Mutating a nanobody against a winged helix-turn-helix protein

The target is a winged helix-turn-helix domain-containing protein from Phycisphaerae.

Target sequence: MRETIGQAAGQIWHLLANTSEPINITDIPKRTKLTAQIAYQGLGWLAREEKIEYNQKGRSIWISLK

Starting nanobody, numbered sequentially along the chain: QVQLQESGGGLVQAGGSLRLSCAASGRTDDNYSMAWFRQTPGKEREFVAAIAWKNGKTLYADSVKGRLTISRGNAKNTVSLQMNVLKPDDTAVYYCAAFFIVNGELEYYWGQGTQVTVSS

The predicted pose of the binder on its target:
């Protein structure tokens, strides 16, 4: 599980680094080809490393790089 | 298809330095990232570092921060991992990876790996 989470974090980071706009958190699994569980664990890893921001807009949560 | 070729692995004494390189072939656009992962026998593959090609942003695992540096060359398809002040714990097979965005979705490619061994 740890390898998968670290790999997922790198993949999510790549997506965010190459996108000029914040990404809806619910779109991240599809755009990274990860299951939702793995994607959210990878996001948790990035958040623990202080690499991402969460921005709530209504019912949606949007993710961007710090 | 993208193919990745790692080079520069080998045996080095603790405190030493080593430079890994990875060349990607088969794709030339700048909408990608390259990364290094490493794996020791019996353990899961661990993220090391990544660089986004278009803007040069980097990401490092905490365990290597300040000692390992990922960089890109003038050629769009080559990435390096400069490894300084190496420790026995850095012993692993190092894998290069490339991540591309195609039609809004990520695609992934992996190299075969190169062995780095750090002796005391």
């Amino acid at each position: 599980m740890r390898e998968t989470i670290g790999q997922a974090a790198g993949q999510i980071w790549h997506l965010l680094a190459n996108t000029s706009e914040p990404i809806n958190i619910t779109d991240i699994p599809k755009r990274t080809k990860l299951t939702a569980q793995i994607a959210y664990q990878g996001l948790g890893w990035l958040a623990r490393e202080e690499k991402i921001e969460y921005n709530q807009k209504g019912r949606s949560i949007w993710i961007s790089l710090k | 298809q993208v193919q990745l070729q790692e080079s520069g692995g080998g045996l080095v004494q603790a405190g030493g330095s080593l430079r890994l390189s990875c060349a990607a072939s088969g794709r030339t656009d700048d909408n990608y990232s390259m990364a290094w992962f490493r794996q020791t026998p019996g353990k899961e593959r661990e993220f090391v570092a990544a660089i986004a090609w278009k803007n040069g942003k980097t990401l490092y695992a905490d365990s290597v921060k300040g000692r390992l540096t990922i960089s890109r060359g003038n050629a769009k398809n080559t990435v390096s991992l400069q490894m300084n002040v190496l420790k026995p714990d850095d012993t692993a097979v190092y894998y290069c990876a490339a991540f591309f965005i195609v039609n809004g979705e990520l695609e992934y490619y992996w190299g075969q790996g190169t062995q780095v061994t750090v002796s005391s």

All structures here are computed, and each effect comes from comparing predicted interfaces, with nothing measured.

Problem 1. In the starting design, our parent, S33 hydrogen-bonds to target H14 and N18, A52 rests on target W13, F100 grazes H14, and I101 meets N18. What does S33Y/A52P/F100V/I101L do?

Solution. The variant is predicted to bind worse, so the parent stays. No reliable pose emerges. Tyrosine may crowd H14, but any of the four mutations could contribute.

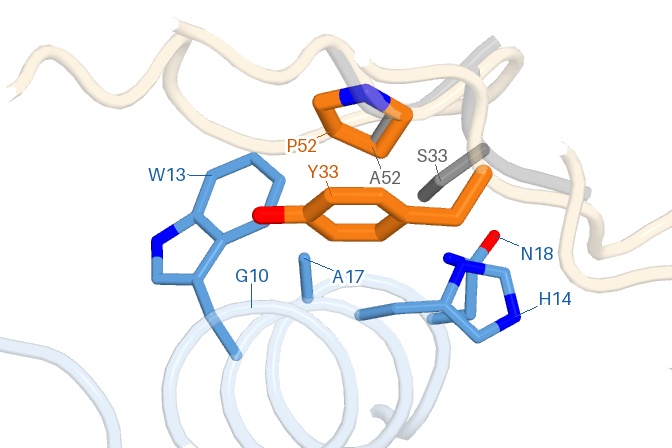
S33Y/A52P overlaid on the parent's pose near target W13, H14 and N18, with old side chains gray, new ones orange and target residues blue. Each close-up shows one of several predicted models, with close polar atoms joined by dashes; the text goes by what most predictions agree on, which may be fewer bonds.

Problem 2. Binder G104, in CDR3, hydrogen-bonds through its backbone to target R31. How does G104A compare?

Solution. Predicted binding is about the same, and glycine is kept. The variant's pose is uncertain, so the contacts offer no explanation.

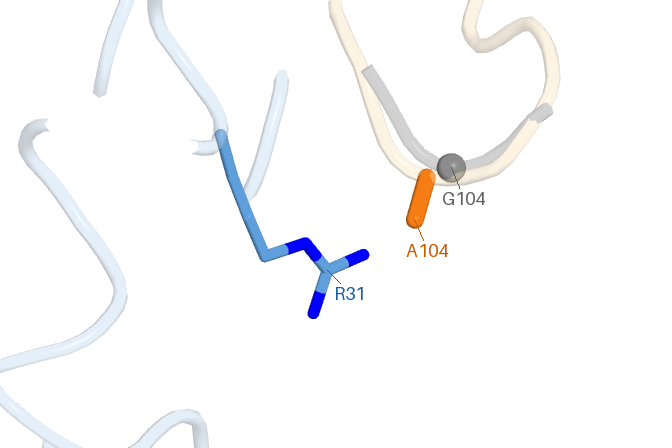
G104A beside target R31.

Problem 3. In CDR1, binder Y32 only brushes target H14 and N18. What follows from Y32N?

Solution. This design is predicted to bind better and becomes the parent. N32 packs against N18, binder A35 and A50 reach H14, and binder K65 forms a salt bridge with target E49. Backbone bonds to H14 from binder S33 and F99 disappear, as does binder L106's contact with target T32. Removing the ring may let the nanobody settle differently.

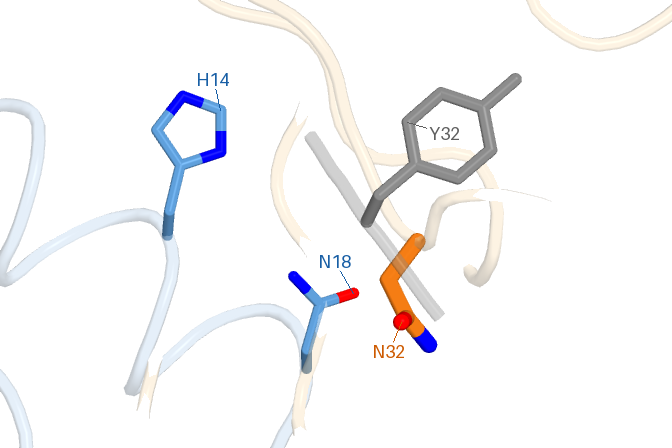
Y32N with target H14 and N18.

Problem 4. Binder L106 lies against target Q11 and H14 and shares a backbone hydrogen bond with target R31. What happens with L106V?

Solution. Better binding is predicted, and valine carries forward. It keeps those contacts and adds target L15 and T32. Binder N55 bonds to the backbone of target A17 and binder I101 reaches H14, although the previous round's A35, A50 and K65 gains are lost. The shorter, branched side chain probably fits this hollow more snugly.

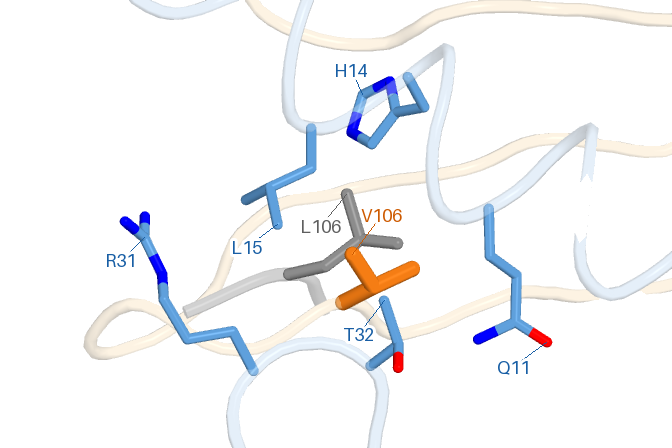
L106V among target Q11, H14, L15, R31 and T32.

Problem 5. Binder N32 now skims target H14, K57 packs on target W13, T58 grazes W13, and G104 has its backbone bond to target R31. What is the effect of N32L/K57R/T58I/G104D?

Solution. The combination is predicted to bind better, making it the new parent. R57 adds packing on target L65 and a bond to the backbone of target K66, while the other three contact much what their predecessors did. Binder N31 and K54 gain bonds to H14 and N18 respectively, and binder S33 loses its bond to N18. Aspartate may suit the positive charge around R31, but no mutation can be credited alone.

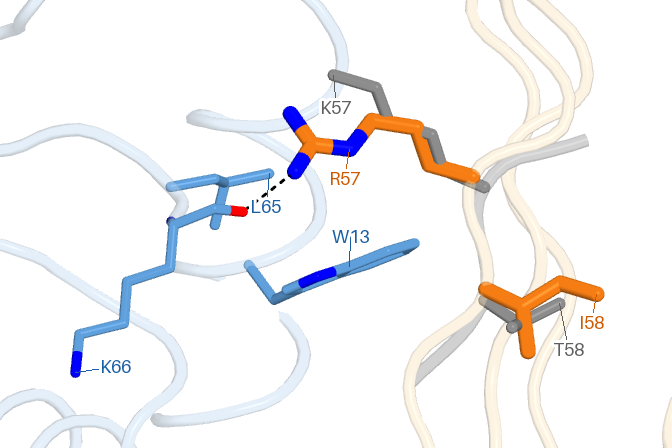
K57R/T58I near target W13, L65 and K66.

Problem 6. Binder F99 covers target G10, Q11 and H14. Does F99W change anything?

Solution. Predicted binding holds level, and the parent is retained. Tryptophan covers the same residues. Binder L59 gains target W45 while binder F47 loses G10, perhaps an even trade.

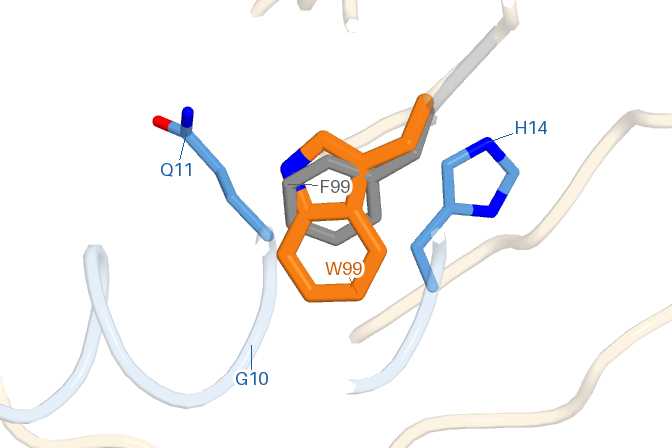
F99W against target G10, Q11 and H14.

Problem 7. Binder S33 bonds to target H14 and N55 to the backbone of target A17. Binder I58 skims target W13, and Y108 bonds to target Q7 and packs on Q7 and Q11. How does S33Y/N55T/I58L/Y108R fare?

Solution. It is predicted to bind far worse and is dropped. The model cannot place it with confidence. Three hydrogen-bonding residues change together, and S33Y recurs from round 1, raising suspicion about bulk beside H14 without isolating it.

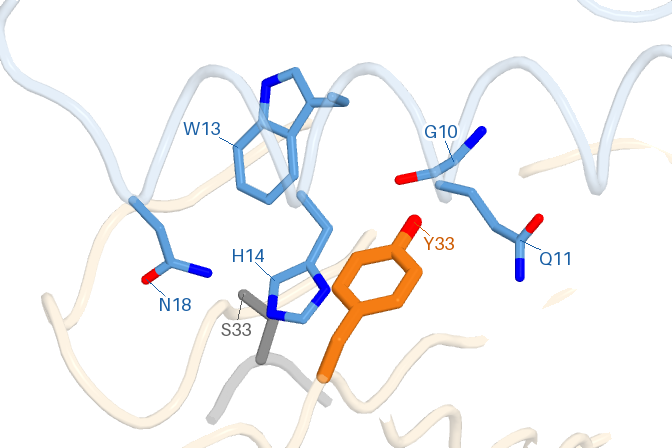
S33Y near target W13, H14 and N18.

Problem 8. Binder E105 lies against target R31 and K33, both positively charged. What comes of E105L?

Solution. The prediction shows no real difference, so glutamate stays. Leucine touches both residues too, suggesting that packing matters more here than charge.

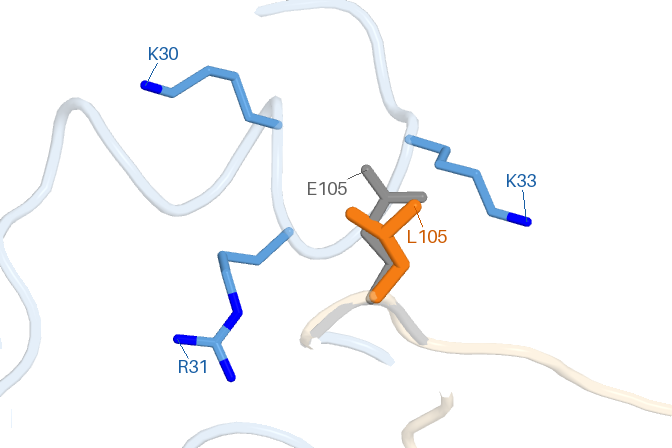
E105L beside target K30, R31 and K33.

Problem 9. Binder D30 has only glancing contact with target N18, and E105 rests on target R31 and K33. What about D30N/E105D?

Solution. The pair is predicted to bind worse and is set aside. Both new residues keep the old contacts, which leave the decline unexplained.

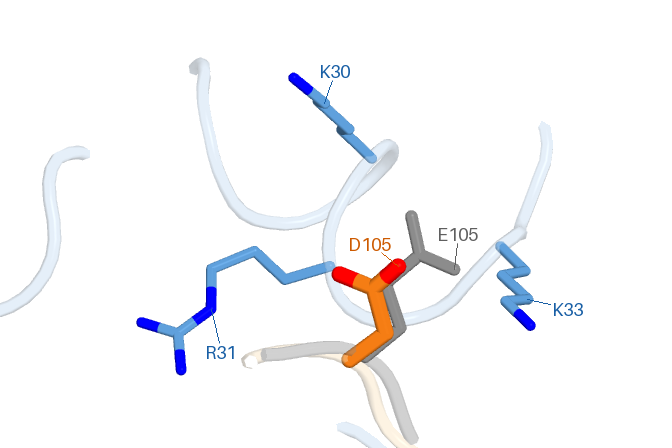
E105D with target K30, R31 and K33.

Problem 10. Binder N31 makes a backbone bond to target H14, while K54 packs on target N18 and bonds to its backbone. What does N31S/K54I bring?

Solution. This variant is predicted to bind better and takes over as parent. The backbone of S31 bonds to N18, and I54 keeps the packing there without lysine's hydrogen bond. A compact nonpolar side chain may sit well against this helix end, though either mutation could be responsible.

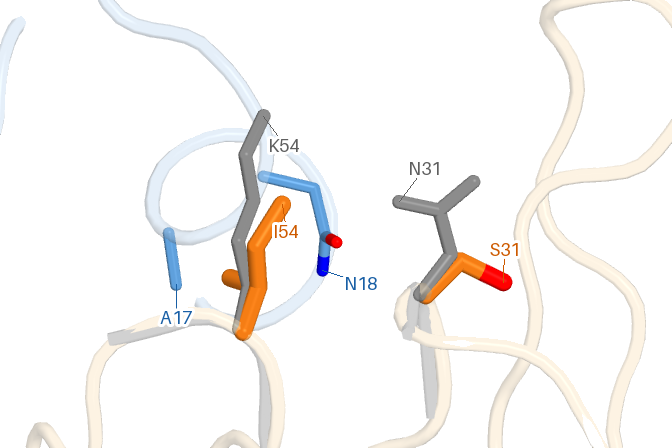
N31S/K54I near target A17 and N18.

Problem 11. Binder S31 and I54 contact target N18, L59 packs on target W13 and K51, and F99 covers target G10 and H14. Where does S31A/I54V/L59Y/F99L lead?

Solution. Much worse binding is predicted, leaving the parent in place. Y59 adds hydrogen bonds to target W45 and E49, but A31 and V54 have no stable contact and L99 loses G10. In the binder framework, F47 and A61 leave W45, F47 moves toward W13, and R45 loses its bond to target T4. The new bonds apparently cannot offset this rearrangement.

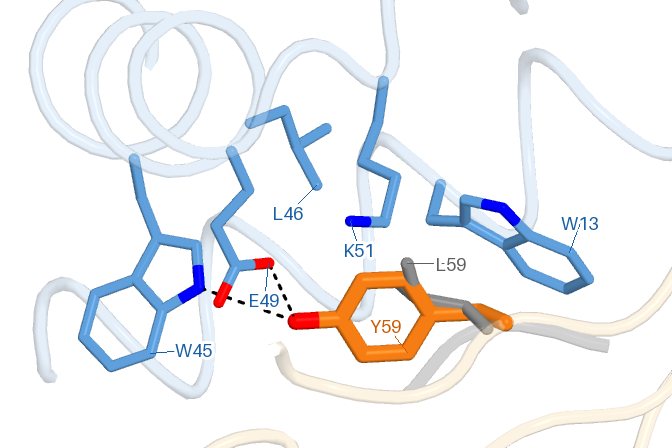
L59Y among target W13, W45, L46, E49 and K51.

Problem 12. In the current parent, E105 still packs on target R31 and K33. How does E105L behave in this setting?

Solution. Again predicted binding is essentially unchanged, and the mutation is not kept. Leucine touches only R31, and binder Y108 loses a bond to target E3. Neither lost contact seems essential.

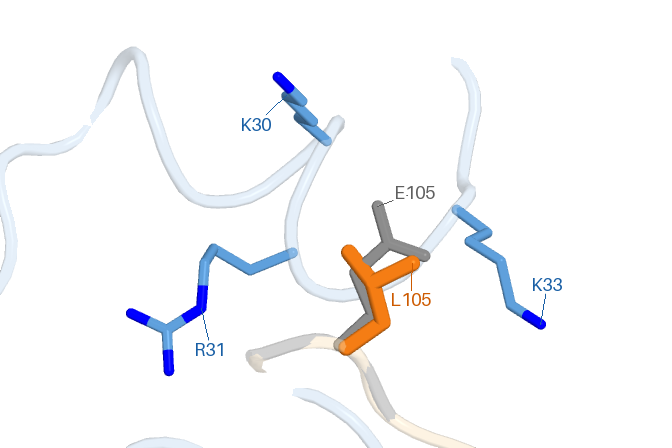
E105L near target K30, R31 and K33.

Problem 13. Binder I101 packs on target H14, L15 and N18, and E105 on target R31 and K33. What results from I101L/E105L?

Solution. The variant is predicted to bind about as well as the parent, which stays. L105 holds both contacts and L101 loses only L15, so either aliphatic shape seems acceptable at 101.

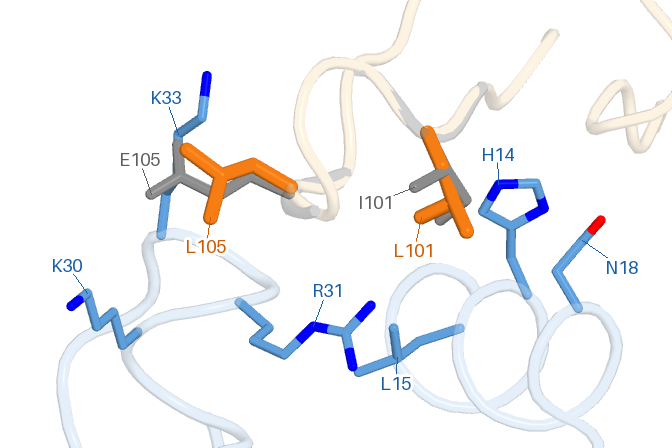
I101L/E105L with target H14, L15, N18, R31 and K33.

Problem 14. Binder E105, against target R31 and K33, sits between two residues that make backbone bonds to R31. What does E105P do?

Solution. It is predicted to bind far worse and is discarded. No dependable pose is found. Proline restricts the backbone and lacks an amide hydrogen, so it probably distorts the stretch that pairs with R31.

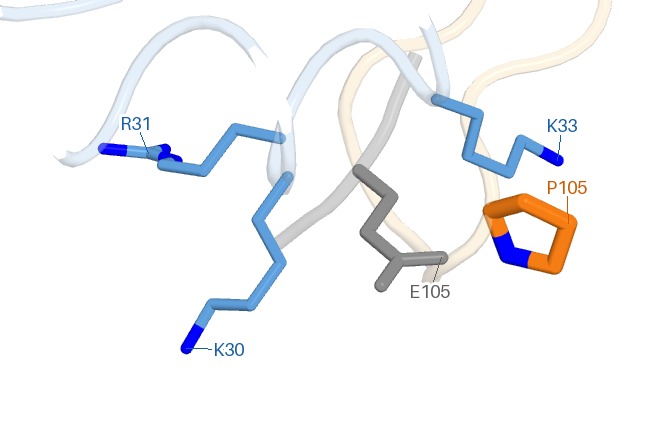
E105P overlaid on the parent's pose near target K30, R31 and K33.

Problem 15. Binder F99 now touches target G10 and H14. How does F99W compare with this parent?

Solution. The two come out alike in predicted binding, and phenylalanine remains. W99 adds target Q11 while binder F47 again loses G10, so the larger ring may simply redistribute the packing.

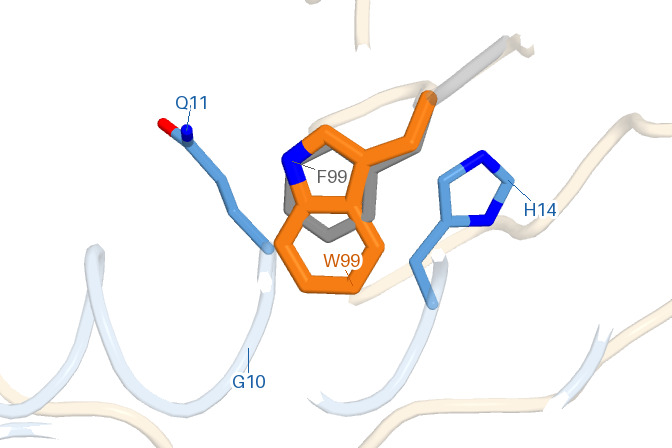
F99W beside target G10, Q11 and H14.

Problem 16. Binder L59 rests on target W13 and K51. Binder V106 nestles among target Q11, H14, L15 and T32, its backbone bonded to target R31. What is the outcome of L59W/V106Y?

Solution. The double mutant is predicted to bind much worse and goes no further. Its placement is unresolved. Tyrosine may overfill a site where valine outdid leucine, though tryptophan at 59 could also interfere.

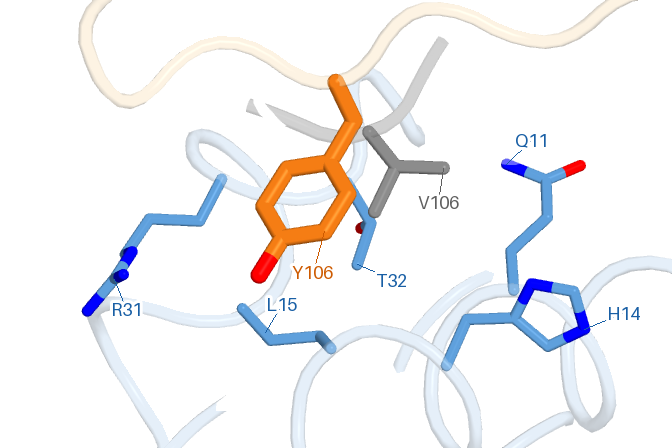
V106Y among target Q11, H14, L15, R31 and T32.

Problem 17. Binder F100 contacts target H14 through a backbone hydrogen bond. What happens with F100G?

Solution. Far worse binding is predicted, so F100 stays. The backbone bond shifts to target Q11, binder I101 loses target L15, and binder S31 gains a bond to H14. The phenyl ring probably supports the shape of CDR3, which flexible glycine would loosen.

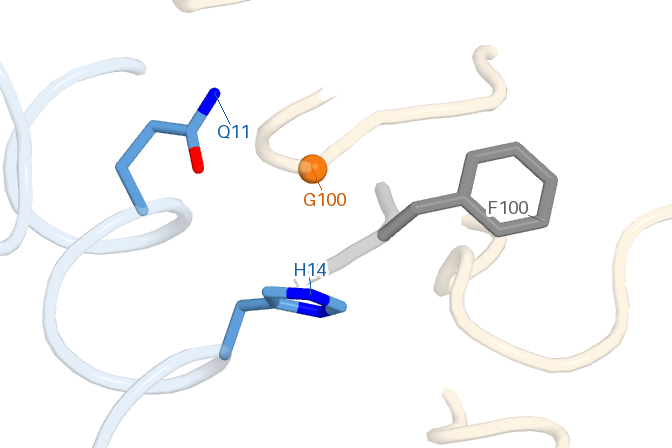
F100G near target Q11 and H14.

Problem 18. Binder F99 packs on target G10 and H14, and E105 on target R31 and K33. What do we get from F99W/E105L?

Solution. Predicted binding scarcely moves, and the parent stands. W99 adds target Q11, L105 loses K33, and binder E44 forms a salt bridge with target R2. Binder F47 and R57 lose target G10 and W13 respectively. The gains and losses appear to cancel.

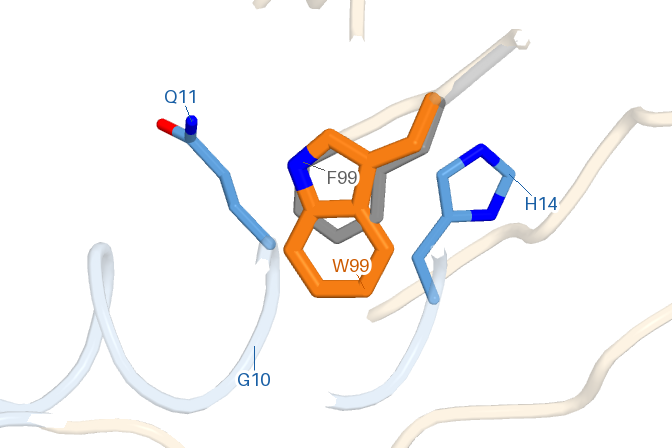
F99W with target G10, Q11 and H14.

Problem 19. Binder R57 packs on target W13 and L65 and bonds to the backbone of target K66. What does R57K do?

Solution. The predicted result is a draw, and arginine is kept. Lysine retains only W13, suggesting that arginine's extra contacts add little and may not explain the gain in round 5.

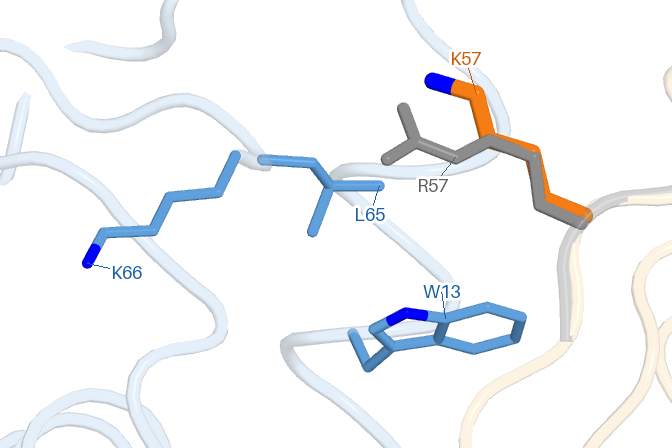
R57K beside target W13, L65 and K66.

The best design is the parent from round 10, carrying N31S/Y32L/K54I/K57R/T58I/G104D/L106V relative to the start. It has a confidently modelled interface and is predicted to bind far better than the starting nanobody.

Final sequence: QVQLQESGGGLVQAGGSLRLSCAASGRTDDSLSMAWFRQTPGKEREFVAAIAWINGRILYADSVKGRLTISRGNAKNTVSLQMNVLKPDDTAVYYCAAFFIVNDEVEYYWGQGTQVTVSS

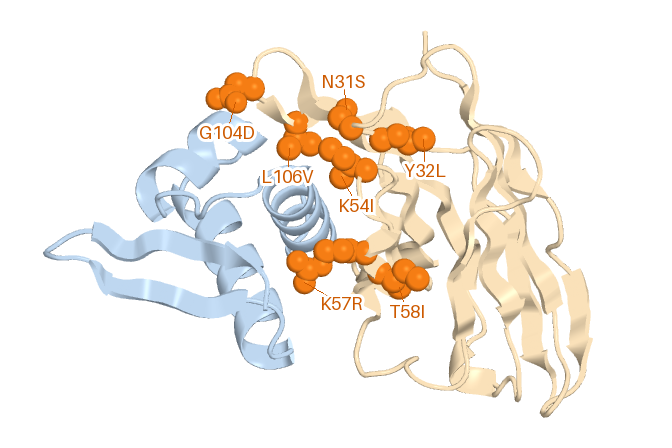
The final complex, with the target pale blue, the binder pale orange and side chains that differ from the start as orange spheres.

The predictions favor a binder that wraps the target helix bearing Q7, Q11, W13, H14 and N18. Around H14, they favor small, polar binder S33, an aromatic residue at 99, an aliphatic one at 101 and compact V106. CDR3 does best with F100 retained and the backbones of 104 and 106 bonded to target R31, while 105 accepts glutamate or leucine.

Target W13 is covered by binder A50, A52, L59 and either arginine or lysine at 57. Near target A17 and N18, the favored binder combination is S31, I54 and N55, with something smaller than tyrosine at 32. Binder F37, Y108 and W110 supply aromatic packing on target Q7, and binder F47 on target W45.

The clearest things to avoid, by these predictions, are glycine at binder position 100 and proline at 105. Large aromatic residues at 33, 59 and 106 also look unfavorable, although each was tested only alongside other mutations.